Interviewer: The target is an HNH endonuclease signature motif containing protein from Nocardiaceae.

Its sequence is: RIACDCHLTPIVMDDGVPLNLGRTSRTVSKKQRRALIARDHGCAFPGCGAPPAHCEGHHITHWADGGPTDLDNLVLLCRYHHQLLHHSHWDVRIGADRHPWFTPPSTVDPYKKPIPANRRAGPHAA

The starting minibinder is: NRELRKLWRELDYVADQWRYGRMDSETFNKEIERLFFKYKSDKESKELMKKVIYILDDIQDSQMDEEEGKKEFIRKLEELRNQ

The predicted pose of the binder on its target:
């Protein structure tokens, strides 16, 4: 083993840079959770009001399929919308604005127009 | 497949330790990650670990309490063994 203590896996901590864990951890860190809460404010699904306490980080590309544990591959979702993304044809991505965007299935919107998460400005909804 | 048999033995051990309280959930998750990477070069073993991780995520998304979730994981693991 080569990690720090018994786990010499390097942990990259950058000032002002995302707290990305890549493939070294499947679970979302406390710092990442705080960053997700700052960005998403609670459940990111459009129109949902679930507070952060009822939400978990969702991998946009599943970790088992190669998805990294990075902020641009994570979105905060309540249990209901987490299951919706897993069991429906709704899709999500982090847009160029660094915020989540949800794409409905054609049965909901035949034009599949992406819907932005939270219409508030920025991660802190100022 | 020799690698797959080794993986099943390690997976059974880790699942049993978790199921009966000898390993906490944080350690269990780390062990699952370790097994995923340890066996990823063997195609069948990699596919097994992907299925295991999907099962764990499905259980975490369910309304099961911790004990129900552990029992369900053991059941699903046994189903995988018998395929």
């Amino acid at each position: 083993r080569i990690a720090c203590d018994c786990h010499l896996t390097p942990i990259v901590m950058d000032d002002g840079v995302p707290l990305n864990l890549g493939r070294t951890s499947r679970t979302v860190s406390k710092k990442q959770r705080r960053a997700l809460i700052a960005r998403d404010h609670g459940c990111a699904f459009p129109g949902c009001g679930a507070p952060p306490a009822h939400c978990e980080g969702h991998h946009i590309t599943h970790w088992a399929d190669g998805g990294p544990t990075d902020l641009d591959n994570l979105v905060l979702l309540c249990r209901y919308h987490h299951q919706l993304l897993h069991h429906s044809h709704w899709d999500v991505r982090i847009g160029a604005d660094r915020h989540p965007w949800f794409t409905p299935p054609s049965t909901v919107d035949p034009y599949k127009k992406p819907i932005p998460a939270n219409r508030r400005a920025g991660p802190h909804a100022a | 497949n020799r690698e797959l048999r080794k993986l099943w033995r390690e997976l059974d051990y880790v699942a049993d330790q978790w199921r009966y309280g000898r390993m906490d959930s944080e350690t269990f998750n780390k062990e699952i990650e370790r097994l995923f990477f340890k066996y990823k070069s063997d195609k069948e073993s990699k596919e097994l670990m992907k299925k295991v991780i999907y099962i764990l995520d499905d259980i975490q998304d369910s309304q099961m309490d911790e004990e129900e979730g552990k029992k369900e994981f053991i059941r699903k693991l046994e189903e995988l063994r018998n395929q």

Designer: All structures and binding effects here come from computation, not measurement.

Interviewer: Binder Glu33, in helix 2, rests against target Ser25, Arg26 and Trp63 and hydrogen-bonds to the Arg26 backbone. Is predicted binding stronger or weaker with Glu33Lys?

Designer: Much weaker. The variant has no reliable bound pose. Lysine probably loses the backbone hydrogen bond while bringing positive charge up against Arg26.

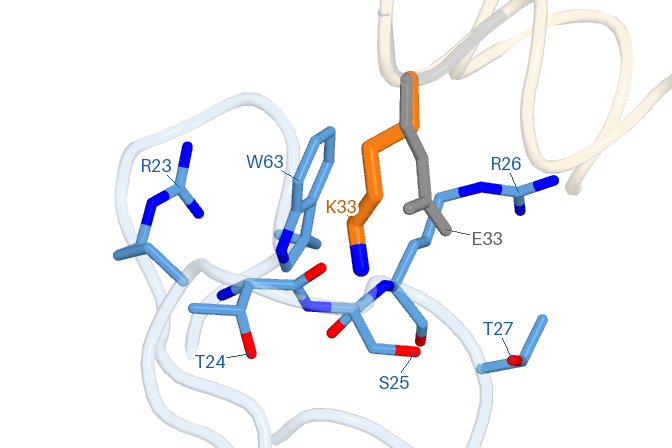
Glu33Lys laid onto the earlier design's pose, with the old side chain gray, the new one orange, and target residues including Ser25, Arg26 and Trp63 blue. In every panel, a dashed line is a polar contact in that particular model; a bond that most other predictions lack is treated as absent in the text.

Interviewer: Binder Asp57, in helix 3, forms a salt bridge with target Arg26 and a hydrogen bond with His62. Does Asp57Asn enhance affinity, reduce it or leave it alone?

Designer: It greatly reduces predicted affinity, and the binder's placement becomes uncertain. Asparagine is nearly the same size, which suggests that the charged carboxylate is what matters.

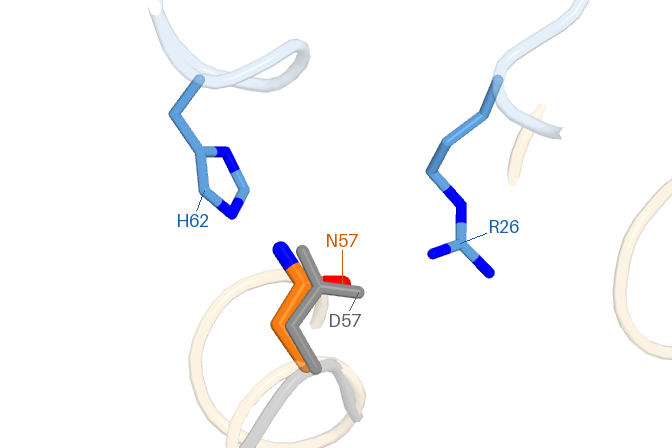
Asp57Asn laid onto the earlier design's pose, with target Arg26 and His62.

Interviewer: Binder Phe36, in helix 2, lies against target Trp63. How does binding shift, if at all, with Phe36Val?

Designer: It shifts downward in the prediction, with no dependable pose to inspect. Valine may be too short to cover the tryptophan as the phenyl ring does.

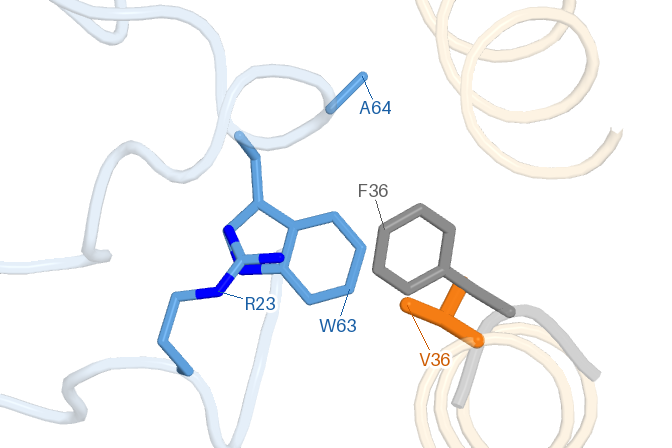
Phe36Val with target Arg23, Trp63 and Ala64.

Interviewer: Binder Asp58, in helix 3, only grazes target His87. True or false: the Asp58Asn variant and the working design bind about equally?

Designer: True, as modelled, so aspartate stays. Asn58 brushes target His86. Binder Lys30 gains a hydrogen bond to the target's Thr24 backbone, while binder Ser62 loses its backbone bond to target Arg79. The charge at 58 seems dispensable here.

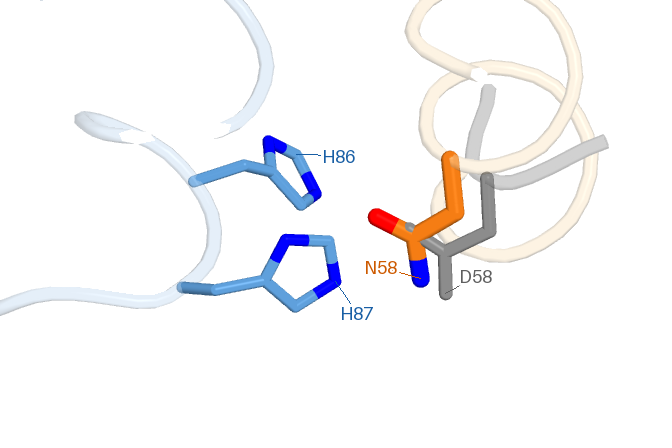
Asp58Asn with target His86 and His87.

Interviewer: Back to binder Glu33, which sits against target Ser25, Arg26 and Trp63. Stronger or weaker with Glu33Tyr?

Designer: Far weaker, by prediction, and no convincing complex emerges. Neutral tyrosine suffers as lysine does, so the likely common cause is losing the carboxylate that bonds to the Arg26 backbone.

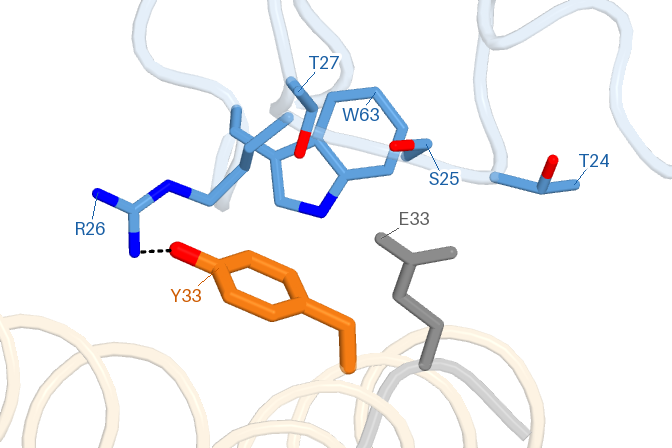
Glu33Tyr with target Ser25, Arg26 and Trp63.

Interviewer: Binder Asn29, in helix 2, hydrogen-bonds to target Arg26. Would you call Asn29Ala affinity-enhancing, affinity-reducing or neutral?

Designer: Affinity-reducing, as computed, and the pose is uncertain. Alanine's methyl group cannot hydrogen-bond, so the binder presumably loses part of its hold on Arg26.

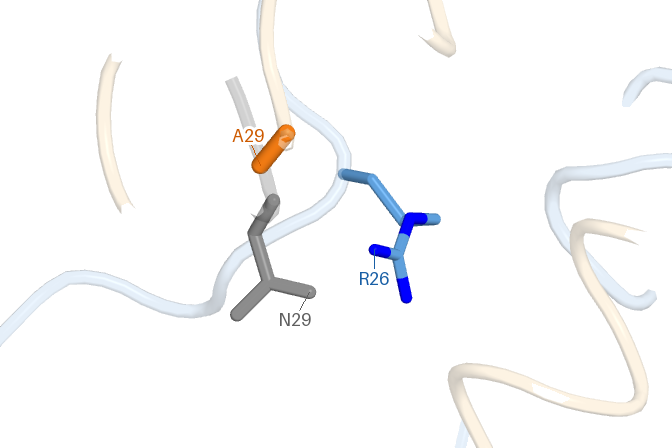
Asn29Ala with target Arg26.

Interviewer: Binder Gln60, in a loop, lightly touches target Arg26 and Arg79. Does Gln60Glu move binding either way?

Designer: Predicted binding hardly moves, so the mutation is left out. Glu60 does form a salt bridge with Arg26, but the cost of drawing charged groups away from water may cancel the benefit.

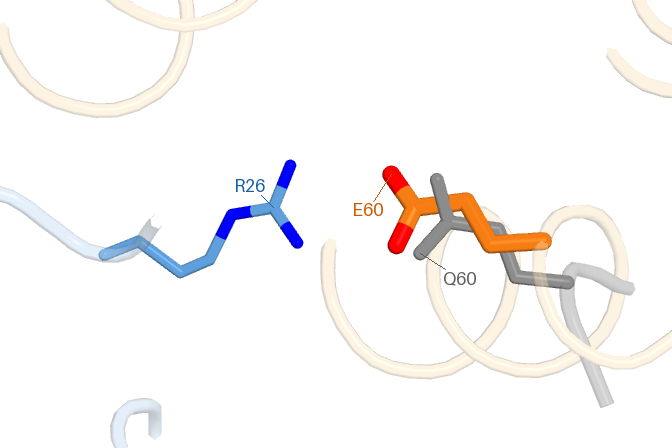
Gln60Glu with target Arg26.

Interviewer: Next in that loop, binder Asp61 leans on target His82 and hydrogen-bonds to it. Suppose I claim that Asp61Asn leaves binding about the same. True or false?

Designer: False; the variant is predicted to bind better and becomes the working design. Asn61 keeps those His82 contacts, and binder Asn29 now also touches target Thr27. Removing a negative charge near target Glu56 may ease repulsion.

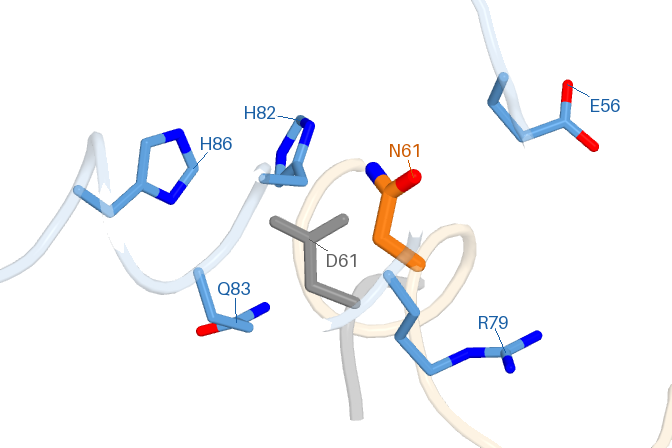
Asp61Asn with target Glu56, Arg79 and His82.

Interviewer: Asn61His replaces that new binder asparagine, which bonds to target His82. Is binding stronger or weaker?

Designer: Neither; the predictions are about equal, and Asn61 stays. His61 packs against and hydrogen-bonds to target Glu56 as well as His82. The added contact brings no clear gain, which fits the idea that shedding aspartate's charge is what helps.

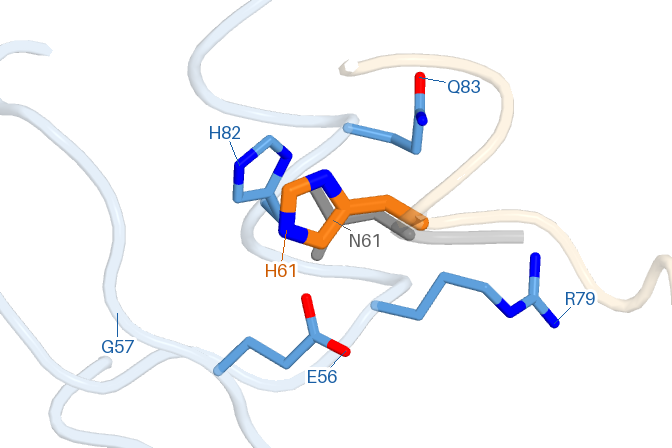
Asn61His with target Glu56, Arg79 and His82.

Interviewer: Binder Lys40 sits in a loop and has no lasting contact with the target. How would you categorise Lys40Glu: enhancing, reducing or neutral?

Designer: Enhancing for predicted affinity, so it joins Asn61 in the working design. Glu40 has no steady partner on the target either, so the contacts don't explain the gain. Longer-range electrostatics is one possibility.

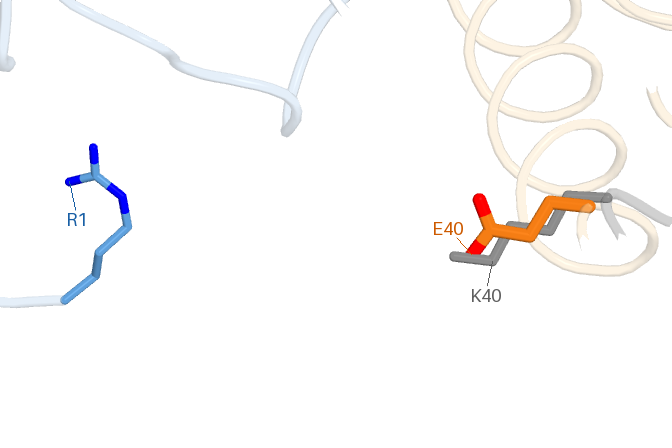
Lys40Glu with target Arg1.

Interviewer: In this working design, binder Gln60 just brushes target Arg26. Which way, if any, does binding shift with Gln60Pro?

Designer: Upward, in the prediction, and the mutation is carried forward. Pro60 rests on target Arg79. Binder Asp58 gains a hydrogen bond to target Gln83, and binder Asn61 trades its bond to target His82 for packing and a backbone hydrogen bond with Glu56. Binder Phe36 and Tyr54 lose touch with target Ala64. Proline restricts the backbone, so it may hold the loop in a shape that suits this surface.

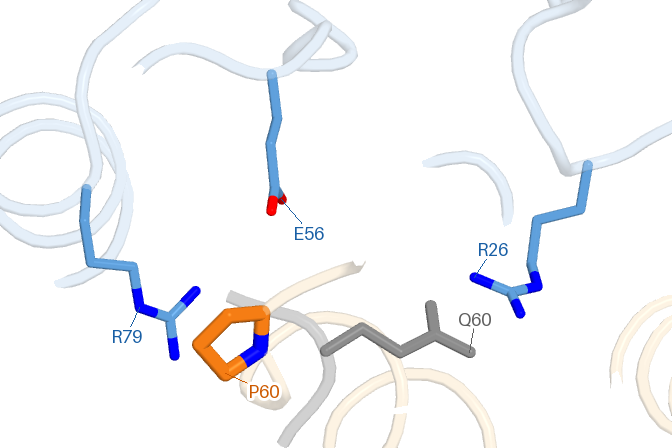
Gln60Pro with target Arg26, Glu56 and Arg79.

Interviewer: Binder Asp58 now has a backbone hydrogen bond with target Arg79, besides its bond to Gln83. True or false: Asp58Pro binds about as well as the working design?

Designer: False; it is expected to bind far worse. Pro58 loses those bonds and only skims Gln83. Unlike position 60, this site is in a helix, which proline probably distorts.

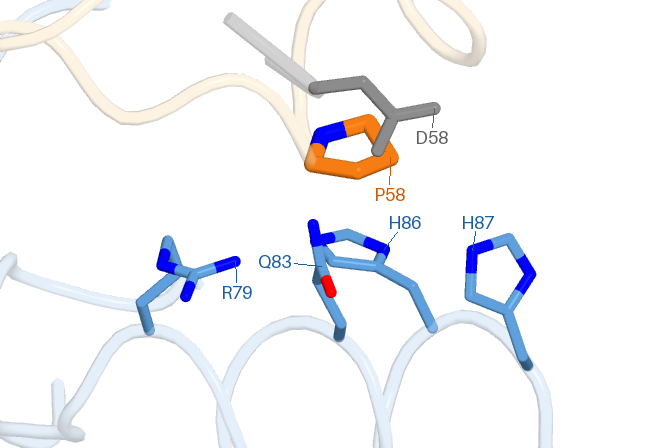
Asp58Pro with target Arg79, Gln83, His86 and His87.

Interviewer: Asp58Val replaces the same binder aspartate, bonded to target Arg79 and Gln83. Which word fits, stronger or weaker?

Designer: Weaker, as modelled. Val58 makes backbone hydrogen bonds with Arg79 and Gln83 and touches target His86, and its neighbours gain backbone bonds too. However, binder Asp57 loses its bond to target His62, and binder Asn61 lets go of target Glu56. Since asparagine is tolerated in the starting design, this site may prefer a small polar residue to a branched hydrophobic one.

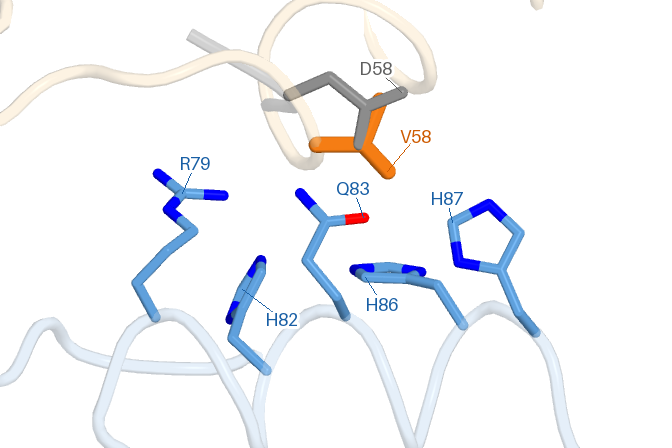
Asp58Val with target Arg79, Gln83 and His86.

Interviewer: Return to binder Phe36, against target Trp63. Does Phe36Leu count as enhancing, reducing or neutral?

Designer: It reduces computed affinity. Leu36 still reaches Trp63, and binder Tyr54 adds packing against target Ala64 and Asp65. With both valine and leucine falling short, a broad aromatic face seems to suit the tryptophan better than an aliphatic chain.

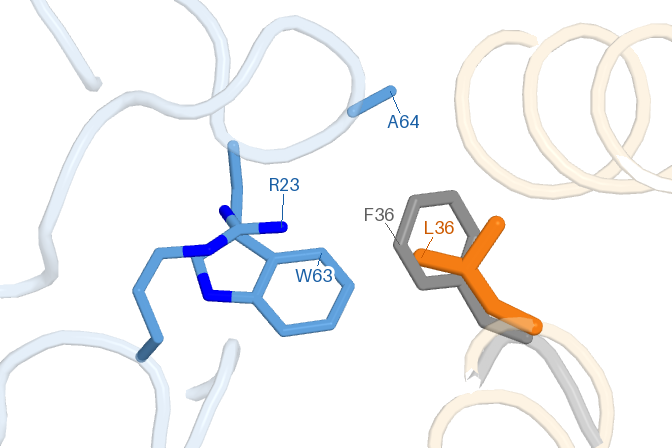
Phe36Leu with target Arg23, Trp63 and Ala64.

Interviewer: Binder Ile53, in helix 3, nestles against target Trp63 and Ala64. What happens to binding with Ile53Phe?

Designer: It is predicted to drop. Phe53 keeps those partners and also reaches target Arg26. Binder Asp58 rearranges its bonding to target Gln83 and adds His87, while binder Asn61 loses target Glu56. The larger ring may nudge the helix out of its favored position.

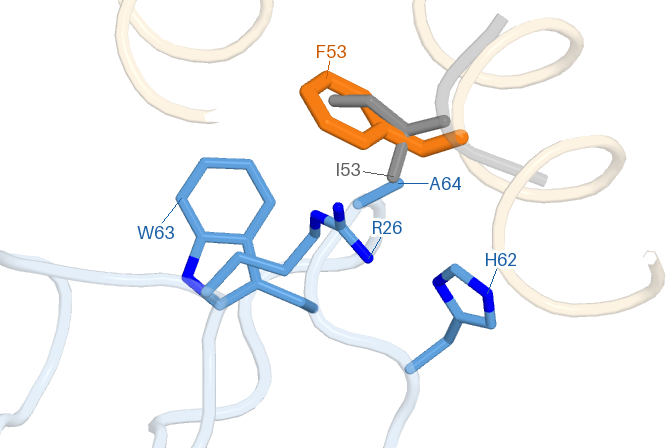
Ile53Phe with target Arg26, His62, Trp63 and Ala64.

Interviewer: Ile53Tyr changes the same binder contact with target Trp63 and Ala64. Is it true that binding stays about equal?

Designer: No; modelled binding is far worse. Tyr53 touches target Arg26 and Trp63 but leaves Ala64. Although binder Asp58 gains a bond to target His87, binder Asn29 loses target Arg26 and Thr27, and binder Glu33 loses target Ser25. Bulk again seems unwelcome, and the added hydroxyl may disturb the polar contacts around Arg26.

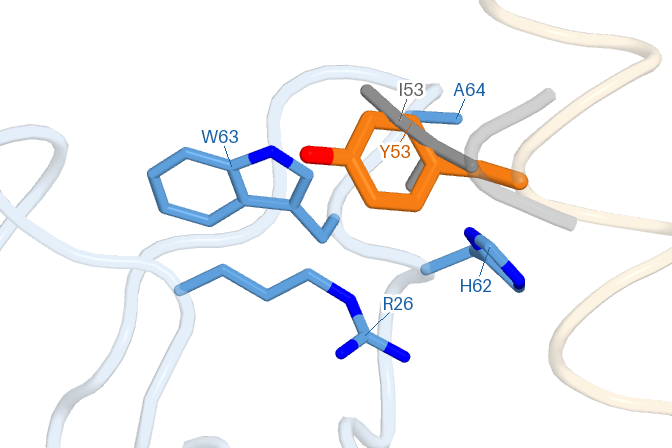
Ile53Tyr with target Arg26, His62, Trp63 and Ala64.

Interviewer: In the working design, binder Asp57 lies against target His62 and hydrogen-bonds to His62, His82 and His86. Stronger or weaker with Asp57Leu?

Designer: Much weaker, the prediction says. Leu57 merely rests against His86, and the bonds of binder Asp58 and Asn61 rearrange. Leucine's side chain cannot hydrogen-bond to the histidines. Together with the asparagine result, that points to a need for the carboxylate.

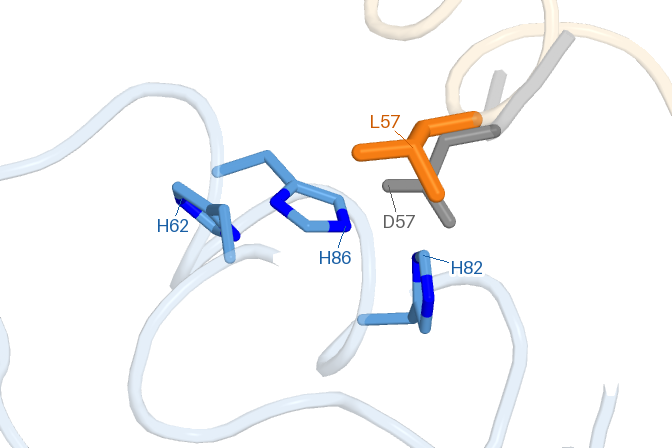
Asp57Leu with target His62, His82 and His86.

Interviewer: Which design comes out best overall?

Designer: The one carrying Asp61Asn, Lys40Glu and Gln60Pro. It is predicted to bind far better than the start, and its interface is modelled with confidence.

Its sequence is: NRELRKLWRELDYVADQWRYGRMDSETFNKEIERLFFKYESDKESKELMKKVIYILDDIPNSQMDEEEGKKEFIRKLEELRNQ

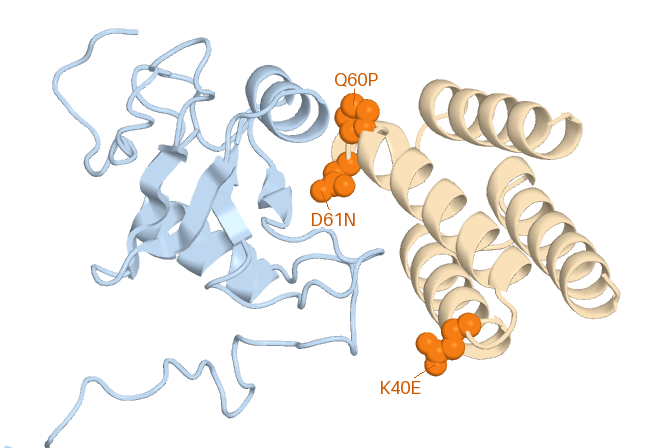
The whole final complex, with the target pale blue, the binder pale orange, and the side chains that differ from the start as orange spheres.

Interviewer: So what does this target want from a binder?

Designer: The predictions favor a snug hydrophobic patch around target Trp63 and Ala64, flanked by polar anchors. On the binder, that means aromatic Phe36 over valine or leucine, and compact Ile53 over an aromatic ring. Binder Phe37 also meets Trp63, while binder Lys50 and Tyr54 engage target Asp65, though no variant tests those positions.

The binder's main polar anchors appear to be Glu33, at the target's Arg26 backbone, and Asp57, among the target's histidines. Every replacement tried for either sharply lowers predicted binding, so both are best kept as carboxylates, supported by a hydrogen-bonding Asn29.

Facing target Glu56, Arg79 and Gln83, the predictions favor a small polar residue at binder position 58, proline at 60, and asparagine or histidine over aspartate at 61. They also favor glutamate at 40, for unclear reasons. They argue against proline or valine at helical position 58, and against adding new contacts at the expense of the existing polar network.